# Swapping side chains on a minibinder for a DUF1579 protein

The target, a DUF1579 domain-containing protein from Bryopsida (possibly one domain of it): MGCNCSKTPPPEEFRKAVGTWRGTNSEGATVTFVLFSEGSFYYARESGSTKVSYQGPINKWSGGNFDSKPCCFCSWHFELDKPVDGPDGLTMEVNGVRLNYAGIPSVIA

The starting minibinder, 71 residues long: NTLYIDIKRKGVLLYRFVISPNKDGTFEVVTYDGNGKEIDRKTLSRSQAKRFVAAVERKYAKNYLFSMRPQ

Predicted structure:
């Protein structure tokens, strides 16, 4: 009995965080974050010809923060603030990077 | 969960690492080349598997398309 694949949906106050979010970090890399309503995520950082991506179940929420254990020895932590309406649409911070809402949950392969 | 790590460059798969838990608490780590052929297989402890994944990430996170996902 190894890792658990269970998914925990986002808490009600983070319902607007479900979706695709995109922005640029301080180093100029494109950051994509996708939150799925059933409690899974995708996170990618892309610069030039380099791309690093991670995805997995969300096992536990604490407010807007969540942990994901895609395997028994892997643990990822994400911190979300609540989405904020602005003149250019919704924005949300993910691990300190301000992202813009870009649509329904979707991961382009 | 079985963990899949893909290493690609210019759209071409170079390696796939598949890390699966065994019932005894160890991990089976299988390496495939870009054609899907198994080129290595080893059984690692939990700590060895964690270090293996960290080393792969460190080696390929720059200059490659690196993805890590559960089954």
């Amino acid at each position: 009995m190894g890792c658990n694949c269970s998914k925990t949906p986002p808490p009600e106050e983070f319902r607007k965080a479900v979706g695709t979010w995109r922005g640029t970090n301080s180093e100029g890399a494109t950051v994509t974050f996708v939150l799925f309503s059933e409690g899974s995520f995708y996170y990618a950082r892309e610069s030039g010809s380099t791309k690093v991506s991670y995805q997995g179940p969300i096992n536990k929420w604490s407010g807007g923060n969540f942990d994901s254990k895609p395997c028994c020895f892997c643990s990822w932590h994400f911190e979300l603030d609540k989405p904020v309406d602005g003149p250019d649409g919704l924005t949300m911070e993910v691990n300190g990077v301000r992202l813009n809402y870009a649509g329904i949950p979707s991961v382009i392969a | 969960n079985t963990l899949y790590i893909d290493i690609k460059r210019k759209g071409v798969l170079l390696y796939r690492f598949v890390i699966s838990p065994n019932k005894d608490g160890t991990f089976e780590v299988v390496t495939y080349d870009g054609n899907g052929k198994e080129i290595d297989r080893k059984t690692l402890s939990r700590s060895q598997a964690k270090r293996f994944v960290a080393a792969v990430e460190r080696k390929y996170a720059k200059n490659y398309l690196f993805s890590m996902r559960p089954q």

The site has two parts. A target strand around K51 to Q55 pairs with the binder's fifth strand through backbone hydrogen bonds. Nearby, a target loop running from P70 to C74 presents F73 to the binder's helix and sheet.

Nothing here was measured: all structures and binding effects are computational predictions. Each mutant is made from, and compared with, the parent sequence, meaning the best design so far. Swaps always refer to the binder.

## 1. L65E

Q: Is the L65E mutant worth synthesizing for tighter binding?

A: Likely yes, as it is predicted to bind better. On the fifth strand, leucine and glutamate both rest against target K51, but glutamate's negative charge plausibly suits the lysine better. L65E joins the parent sequence.

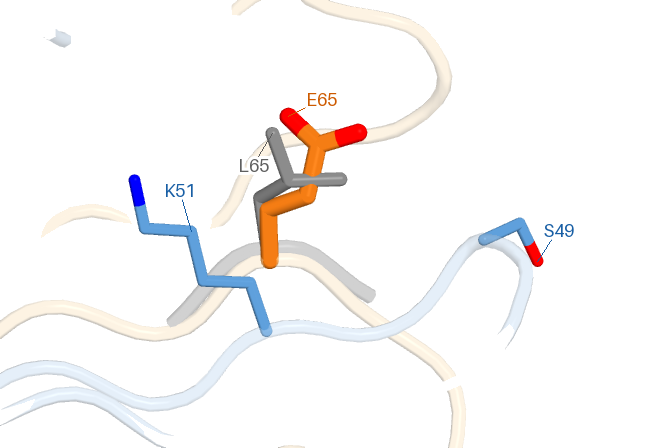
L65E beside target S49 and K51, with the old side chain gray, the new one orange and target residues blue. Only one of the repeated predictions is pictured each time, with dashes for its possible hydrogen bonds; the discussion ignores those that don't recur across predictions.

## 2. I19Y/P70L

Q: After I19Y/P70L, does the binder attach better?

A: No, it is predicted to attach far less well. Position 19, on the second strand, still touches target F73. On the fifth strand, L70 trades target G56 for C5 and P57. Binder R46 loses its contacts with target C72 and F73, and binder E57 stops leaning on target Y54. The added bulk may shift the fit, but neither swap can be singled out. Both are dropped.

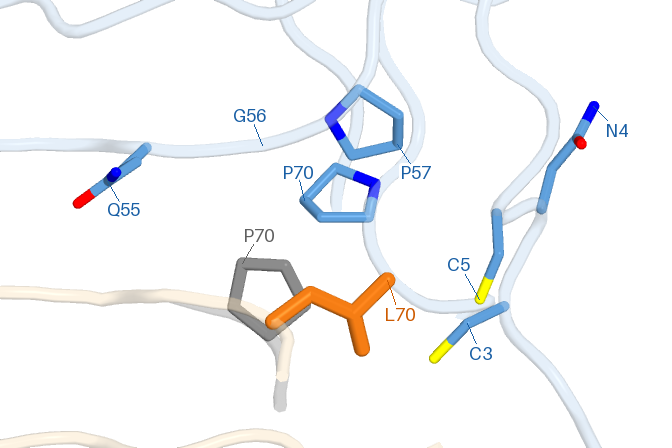
P70L with target C5, G56, P57 and P70.

## 3. F66M

Q: Does F66M hurt or help binding to the target?

A: Neither, according to the prediction. Methionine keeps this strand position's backbone bonds to target K51 and S53 and its contact with V52. Target Y54 loses packing from binder positions 66 and 57, so the ring at 66 appears dispensable. The parent sequence keeps F66.

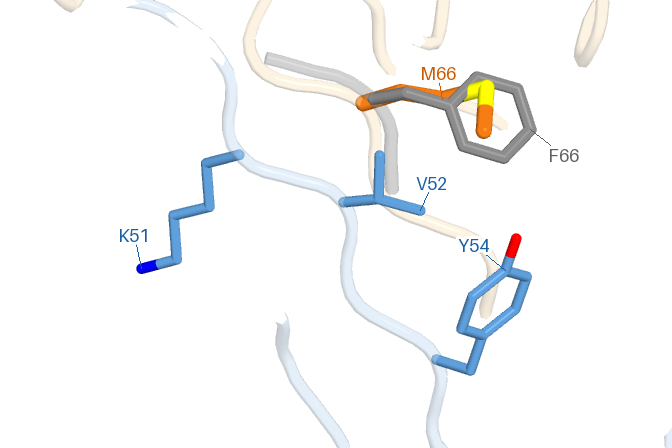
F66M with target K51, V52 and Y54.

## 4. R46K

Q: Does R46K help or hurt?

A: Neither, as computed binding is about the same. From the helix, arginine hydrogen-bonds to the backbone of target C72 and touches F73. Lysine touches both without that bond, suggesting that the bond is not essential. R46 stays.

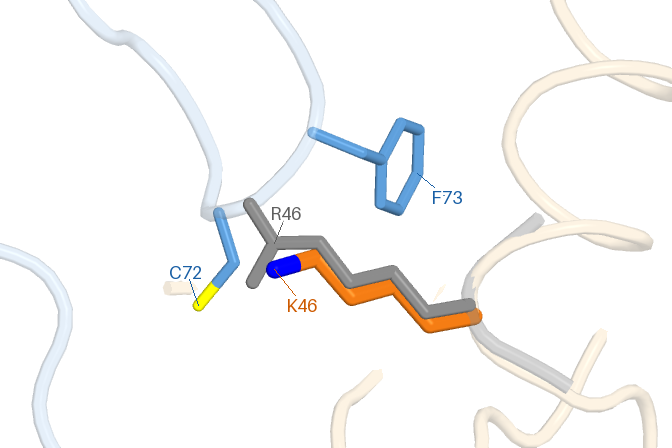
R46K with target C72 and F73.

## 5. T2K

Q: If T2K were made, would binding suffer?

A: No, it is expected to hold steady. Neither threonine nor lysine makes lasting contact with the target from this loop, so the new charge has no evident partner. The swap is not kept.

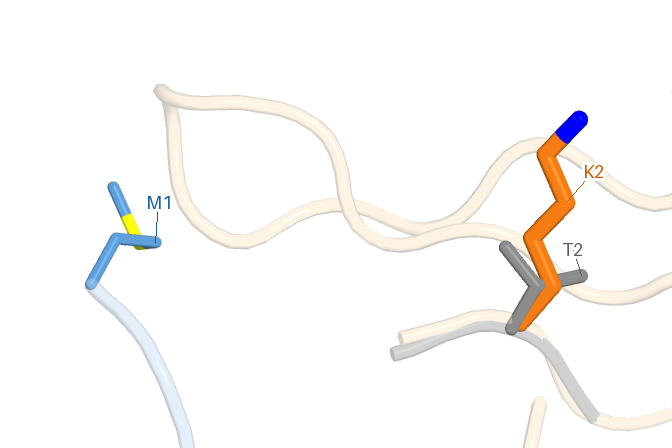
T2K with target M1.

## 6. K50L/Y64N

Q: Is K50L/Y64N worth making if the goal is tighter binding?

A: Probably not, since predicted binding looks unchanged. On the helix, leucine meets target F73 as lysine does. On the fifth strand, asparagine keeps the backbone bond to target K51, which needs no particular side chain. Binder L3 gains contact with target F73, and binder N63 bonds to target S49 and T50, while binder F66 loses target Y54. Neither swap is kept.

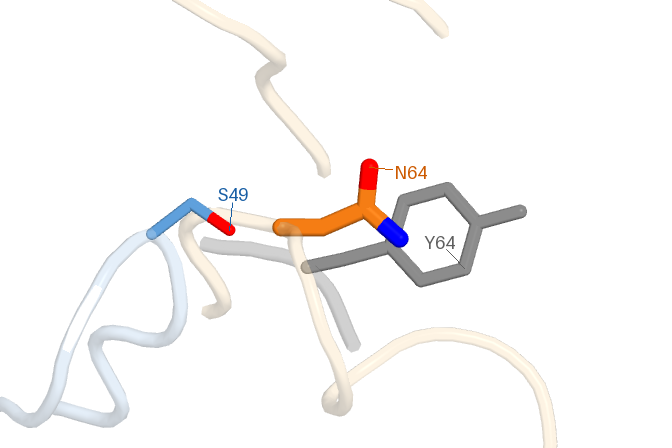
Y64N with target S49.

## 7. R69E

Q: Does the binder hold the target better after R69E?

A: No, its modelled hold is far weaker. Arginine on the fifth strand lies against target Q55. Glutamate keeps that contact and adds a hydrogen bond, so the contacts do not explain the loss. The charge reversal is a possible cause. R69 stays.

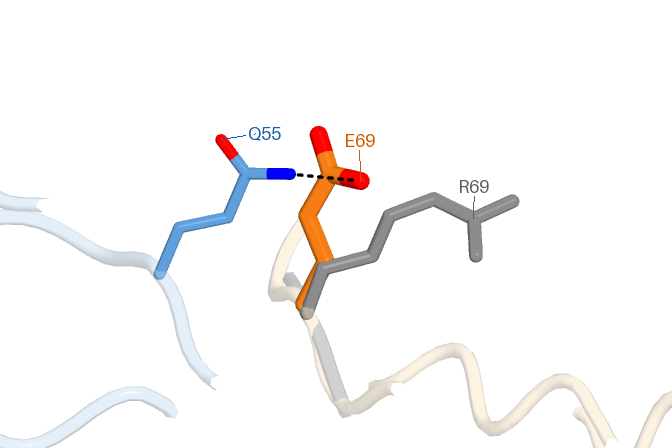
R69E with target Q55.

## 8. E57D

Q: Is E57D a help or a hindrance to binding?

A: A large hindrance, by prediction. From the helix, glutamate both hydrogen-bonds to target Y54 and lies against it. Aspartate, one carbon shorter, keeps only the bond, and binder R46 loses touch with target F73. Mutant 3 sheds the same Y54 packing harmlessly, so the trouble may be the strain of bonding with a shorter reach. E57 stays.

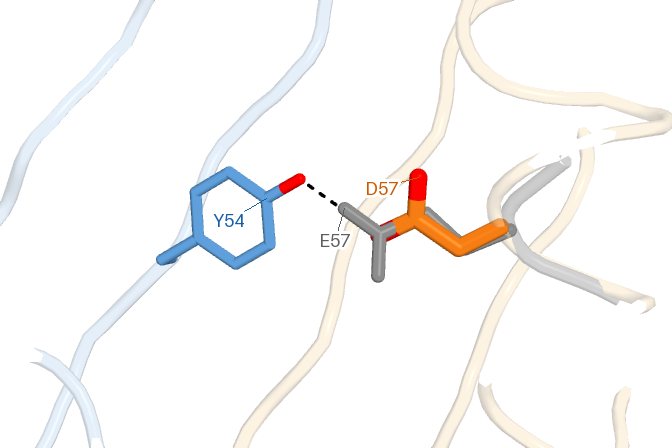
E57D with target Y54.

## 9. F27W/R46Y

Q: Does F27W/R46Y help or hurt?

A: It hurts predicted binding. On the third strand, tryptophan keeps target F73 but loses M1. Tyrosine at 46 touches target C72 and F73 without arginine's hydrogen bond. Binder L3 and M68 both gain contact with target C74. Two large rings may crowd the target loop, though this mutant cannot separate their effects. Both are dropped.

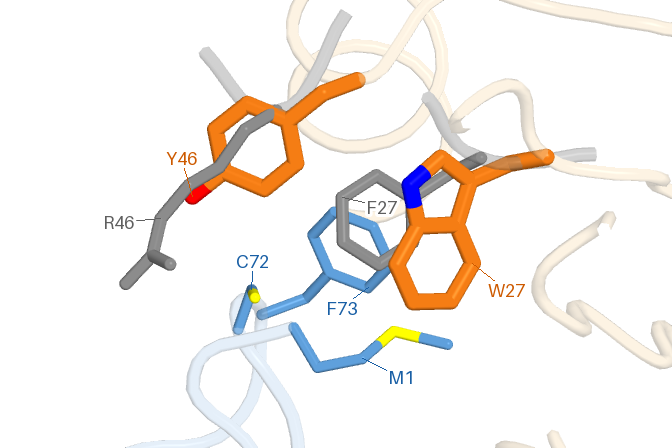
F27W/R46Y with target M1, C72 and F73.

## 10. A49V

Q: Would binding suffer with A49V?

A: No, it is predicted to improve. This helix position touches target F73 either way, and valine's two extra methyl groups probably fill the space beside the ring more snugly. Binder L3 takes up contact with target F73 as binder R46 gives it up. Binder N63 gains bonds to target S49 and T50, while binder F66 loses target V52. A49V joins L65E in the parent sequence.

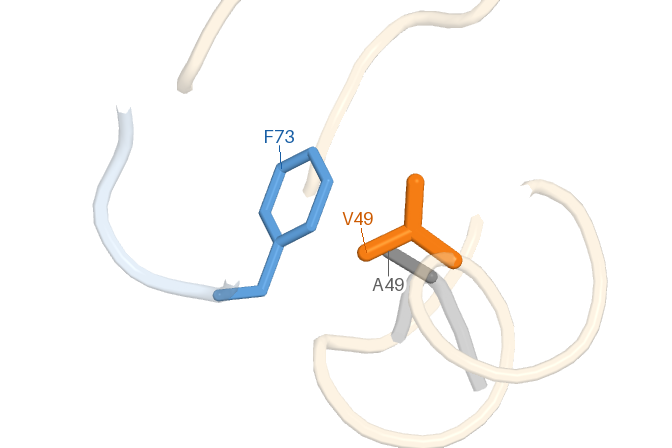
A49V with target F73.

## 11. F27W

Q: Is F27W on its own worth synthesizing for a tighter binder?

A: No, it is expected to bind worse. Both rings contact target C72 and F73, while binder L3 moves from target C71 to C74. The larger ring may nudge the target loop out of a comfortable fit. F27 stays.

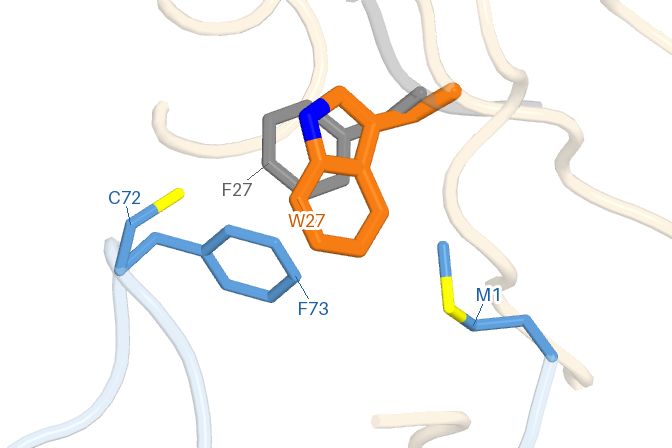
F27W with target M1, C72 and F73.

## 12. V53I

Q: After V53I, does the binder attach better than before?

A: No, it attaches less well in the model. Both side chains reach target F73 from the helix, and the unchanged contacts offer no explanation. There may simply be no room for another carbon here. V53 stays.

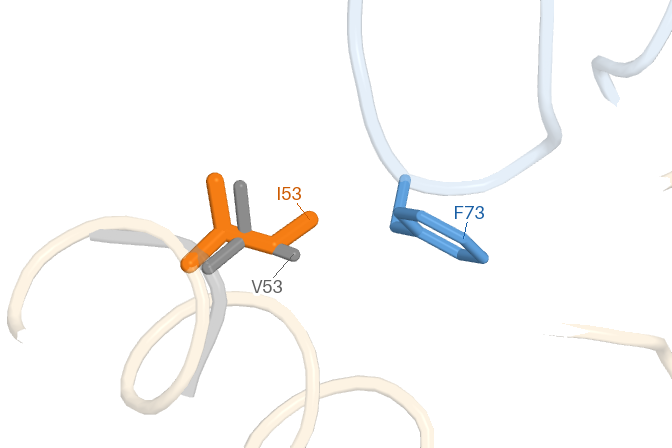
V53I with target F73.

## 13. E57L

Q: Does E57L hurt or help the binder's grip?

A: It hurts the computed grip. Leucine cannot make glutamate's hydrogen bond and only grazes target Y54. Binder F66 also loses that tyrosine, and binder L3 loses target C71. Taken with E57D, this suggests that the position needs both length and a polar tip. E57 stays.

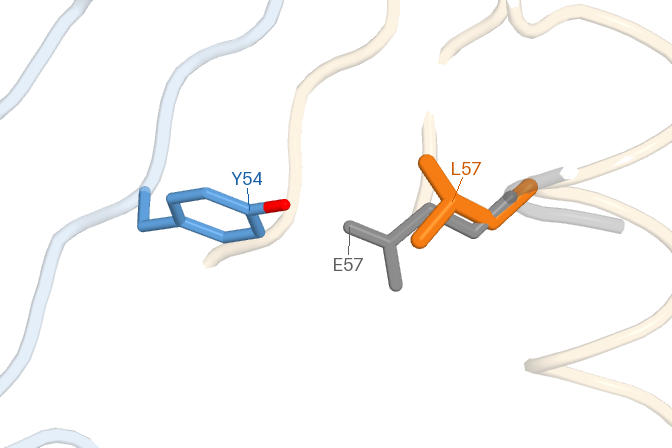
E57L with target Y54.

## 14. E65D/M68I

Q: Does E65D/M68I help or hurt?

A: It hurts predicted binding badly. Aspartate replaces glutamate's packing against target K51 with a hydrogen bond to its backbone. Isoleucine retains methionine's backbone bonds to target S53 and Q55 and its contacts with Y54 and W76. However, binder N63 and Y64 lose their bonds to target S49, T50 and K51, suggesting that this end of the strand pairing frays. Either swap could be responsible, and both are dropped.

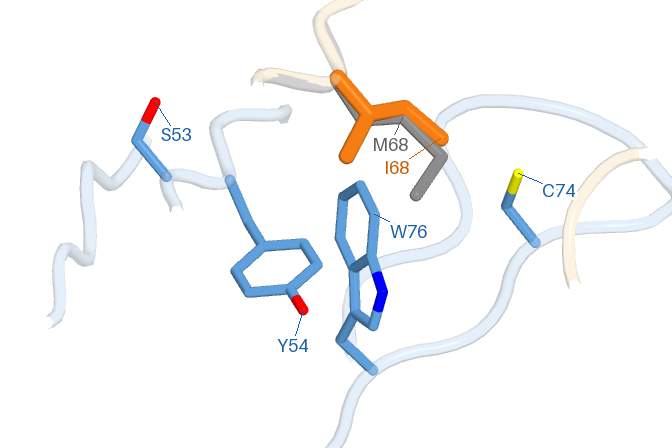
M68I with target S53, Y54, C74 and W76.

## 15. T2P/P70A

Q: If T2P/P70A were made, would binding suffer?

A: No, it is expected to improve. Loop position 2 still has no lasting target contact. Alanine at 70 keeps touching target P70, gives up G56 and gains a backbone bond to Q55. Binder L3 shifts from target C71 to C74, binder R46 loses its bond to target C72, and binder F66 leaves target Y54. Alanine has the backbone NH that proline lacks, so longer strand pairing is a plausible reason, though neither swap is tested alone. Both join the parent sequence.

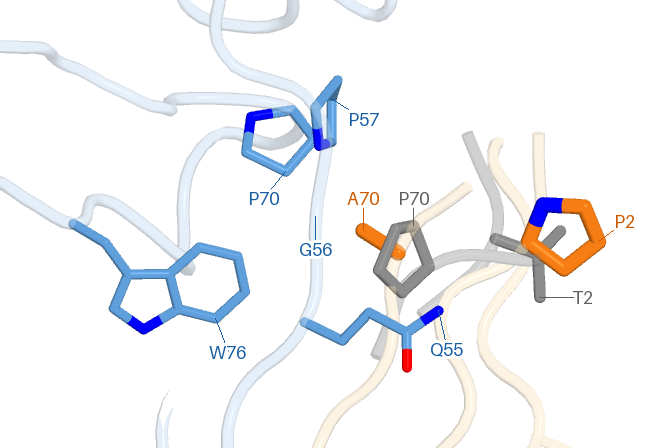
T2P/P70A with target Q55, G56 and P70.

## 16. A70G

Q: Is A70G worth synthesizing for tighter binding?

A: Probably not, as modelled binding looks unchanged. Glycine loses contact with target P70 but keeps the backbone bond to Q55, suggesting that the backbone matters more here than the methyl group. Binder L3 returns to target C71, and binder R46 regains its bond to target C72. A70 stays.

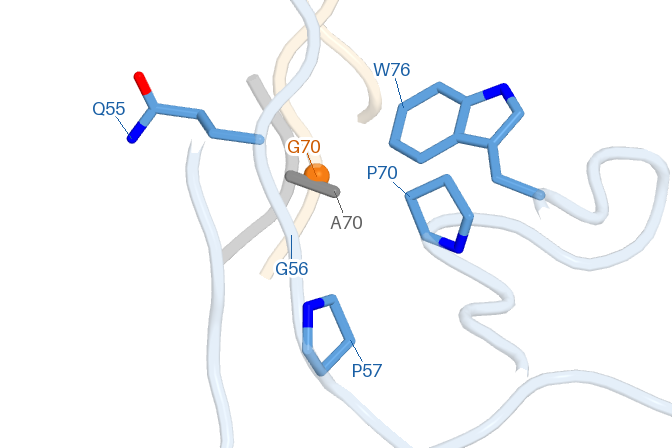
A70G with target Q55, G56 and P70.

## The resulting design and what the target wants

The best design is mutant 15, which carries T2P/A49V/L65E/P70A and is predicted to bind far better than the start, with a confidently modelled interface.

Its sequence: NPLYIDIKRKGVLLYRFVISPNKDGTFEVVTYDGNGKEIDRKTLSRSQVKRFVAAVERKYAKNYEFSMRAQ

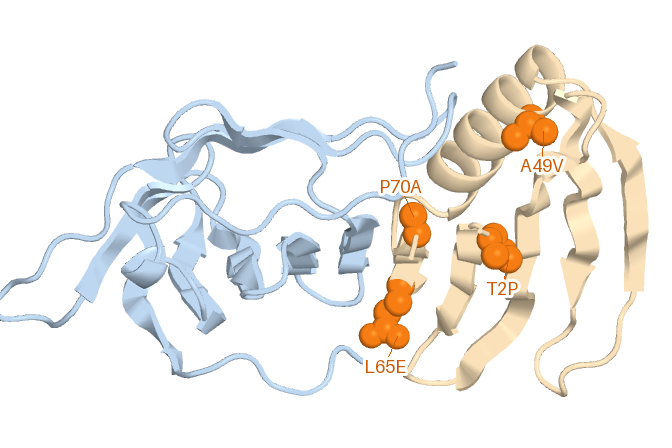
The final complex, with the target pale blue, the binder pale orange and the T2P/A49V/L65E/P70A side chains as orange spheres.

Along the target strand, the predictions favor backbone pairing that extends from binder N63 to position 70, where a small residue with a backbone NH fits. They prefer glutamate at 65 beside target K51, arginine at 69 beside target Q55, and glutamate at 57 reaching target Y54. Binder M68 covers target Y54 and W76, while the side chains at 64 and 66 appear more tolerant.

Around target F73, the predictions favor a closely fitted, largely nonpolar pocket formed by binder L3, I19, F27, V49, K50 and V53. Size matters position by position: valine improves on alanine at 49, but tryptophan at 27 and isoleucine at 53 weaken predicted binding.

They also argue against aspartate or leucine at 57, glutamate at 69, and the pairs I19Y/P70L, F27W/R46Y and E65D/M68I. As R69E shows, an extra hydrogen bond does not guarantee better predicted binding.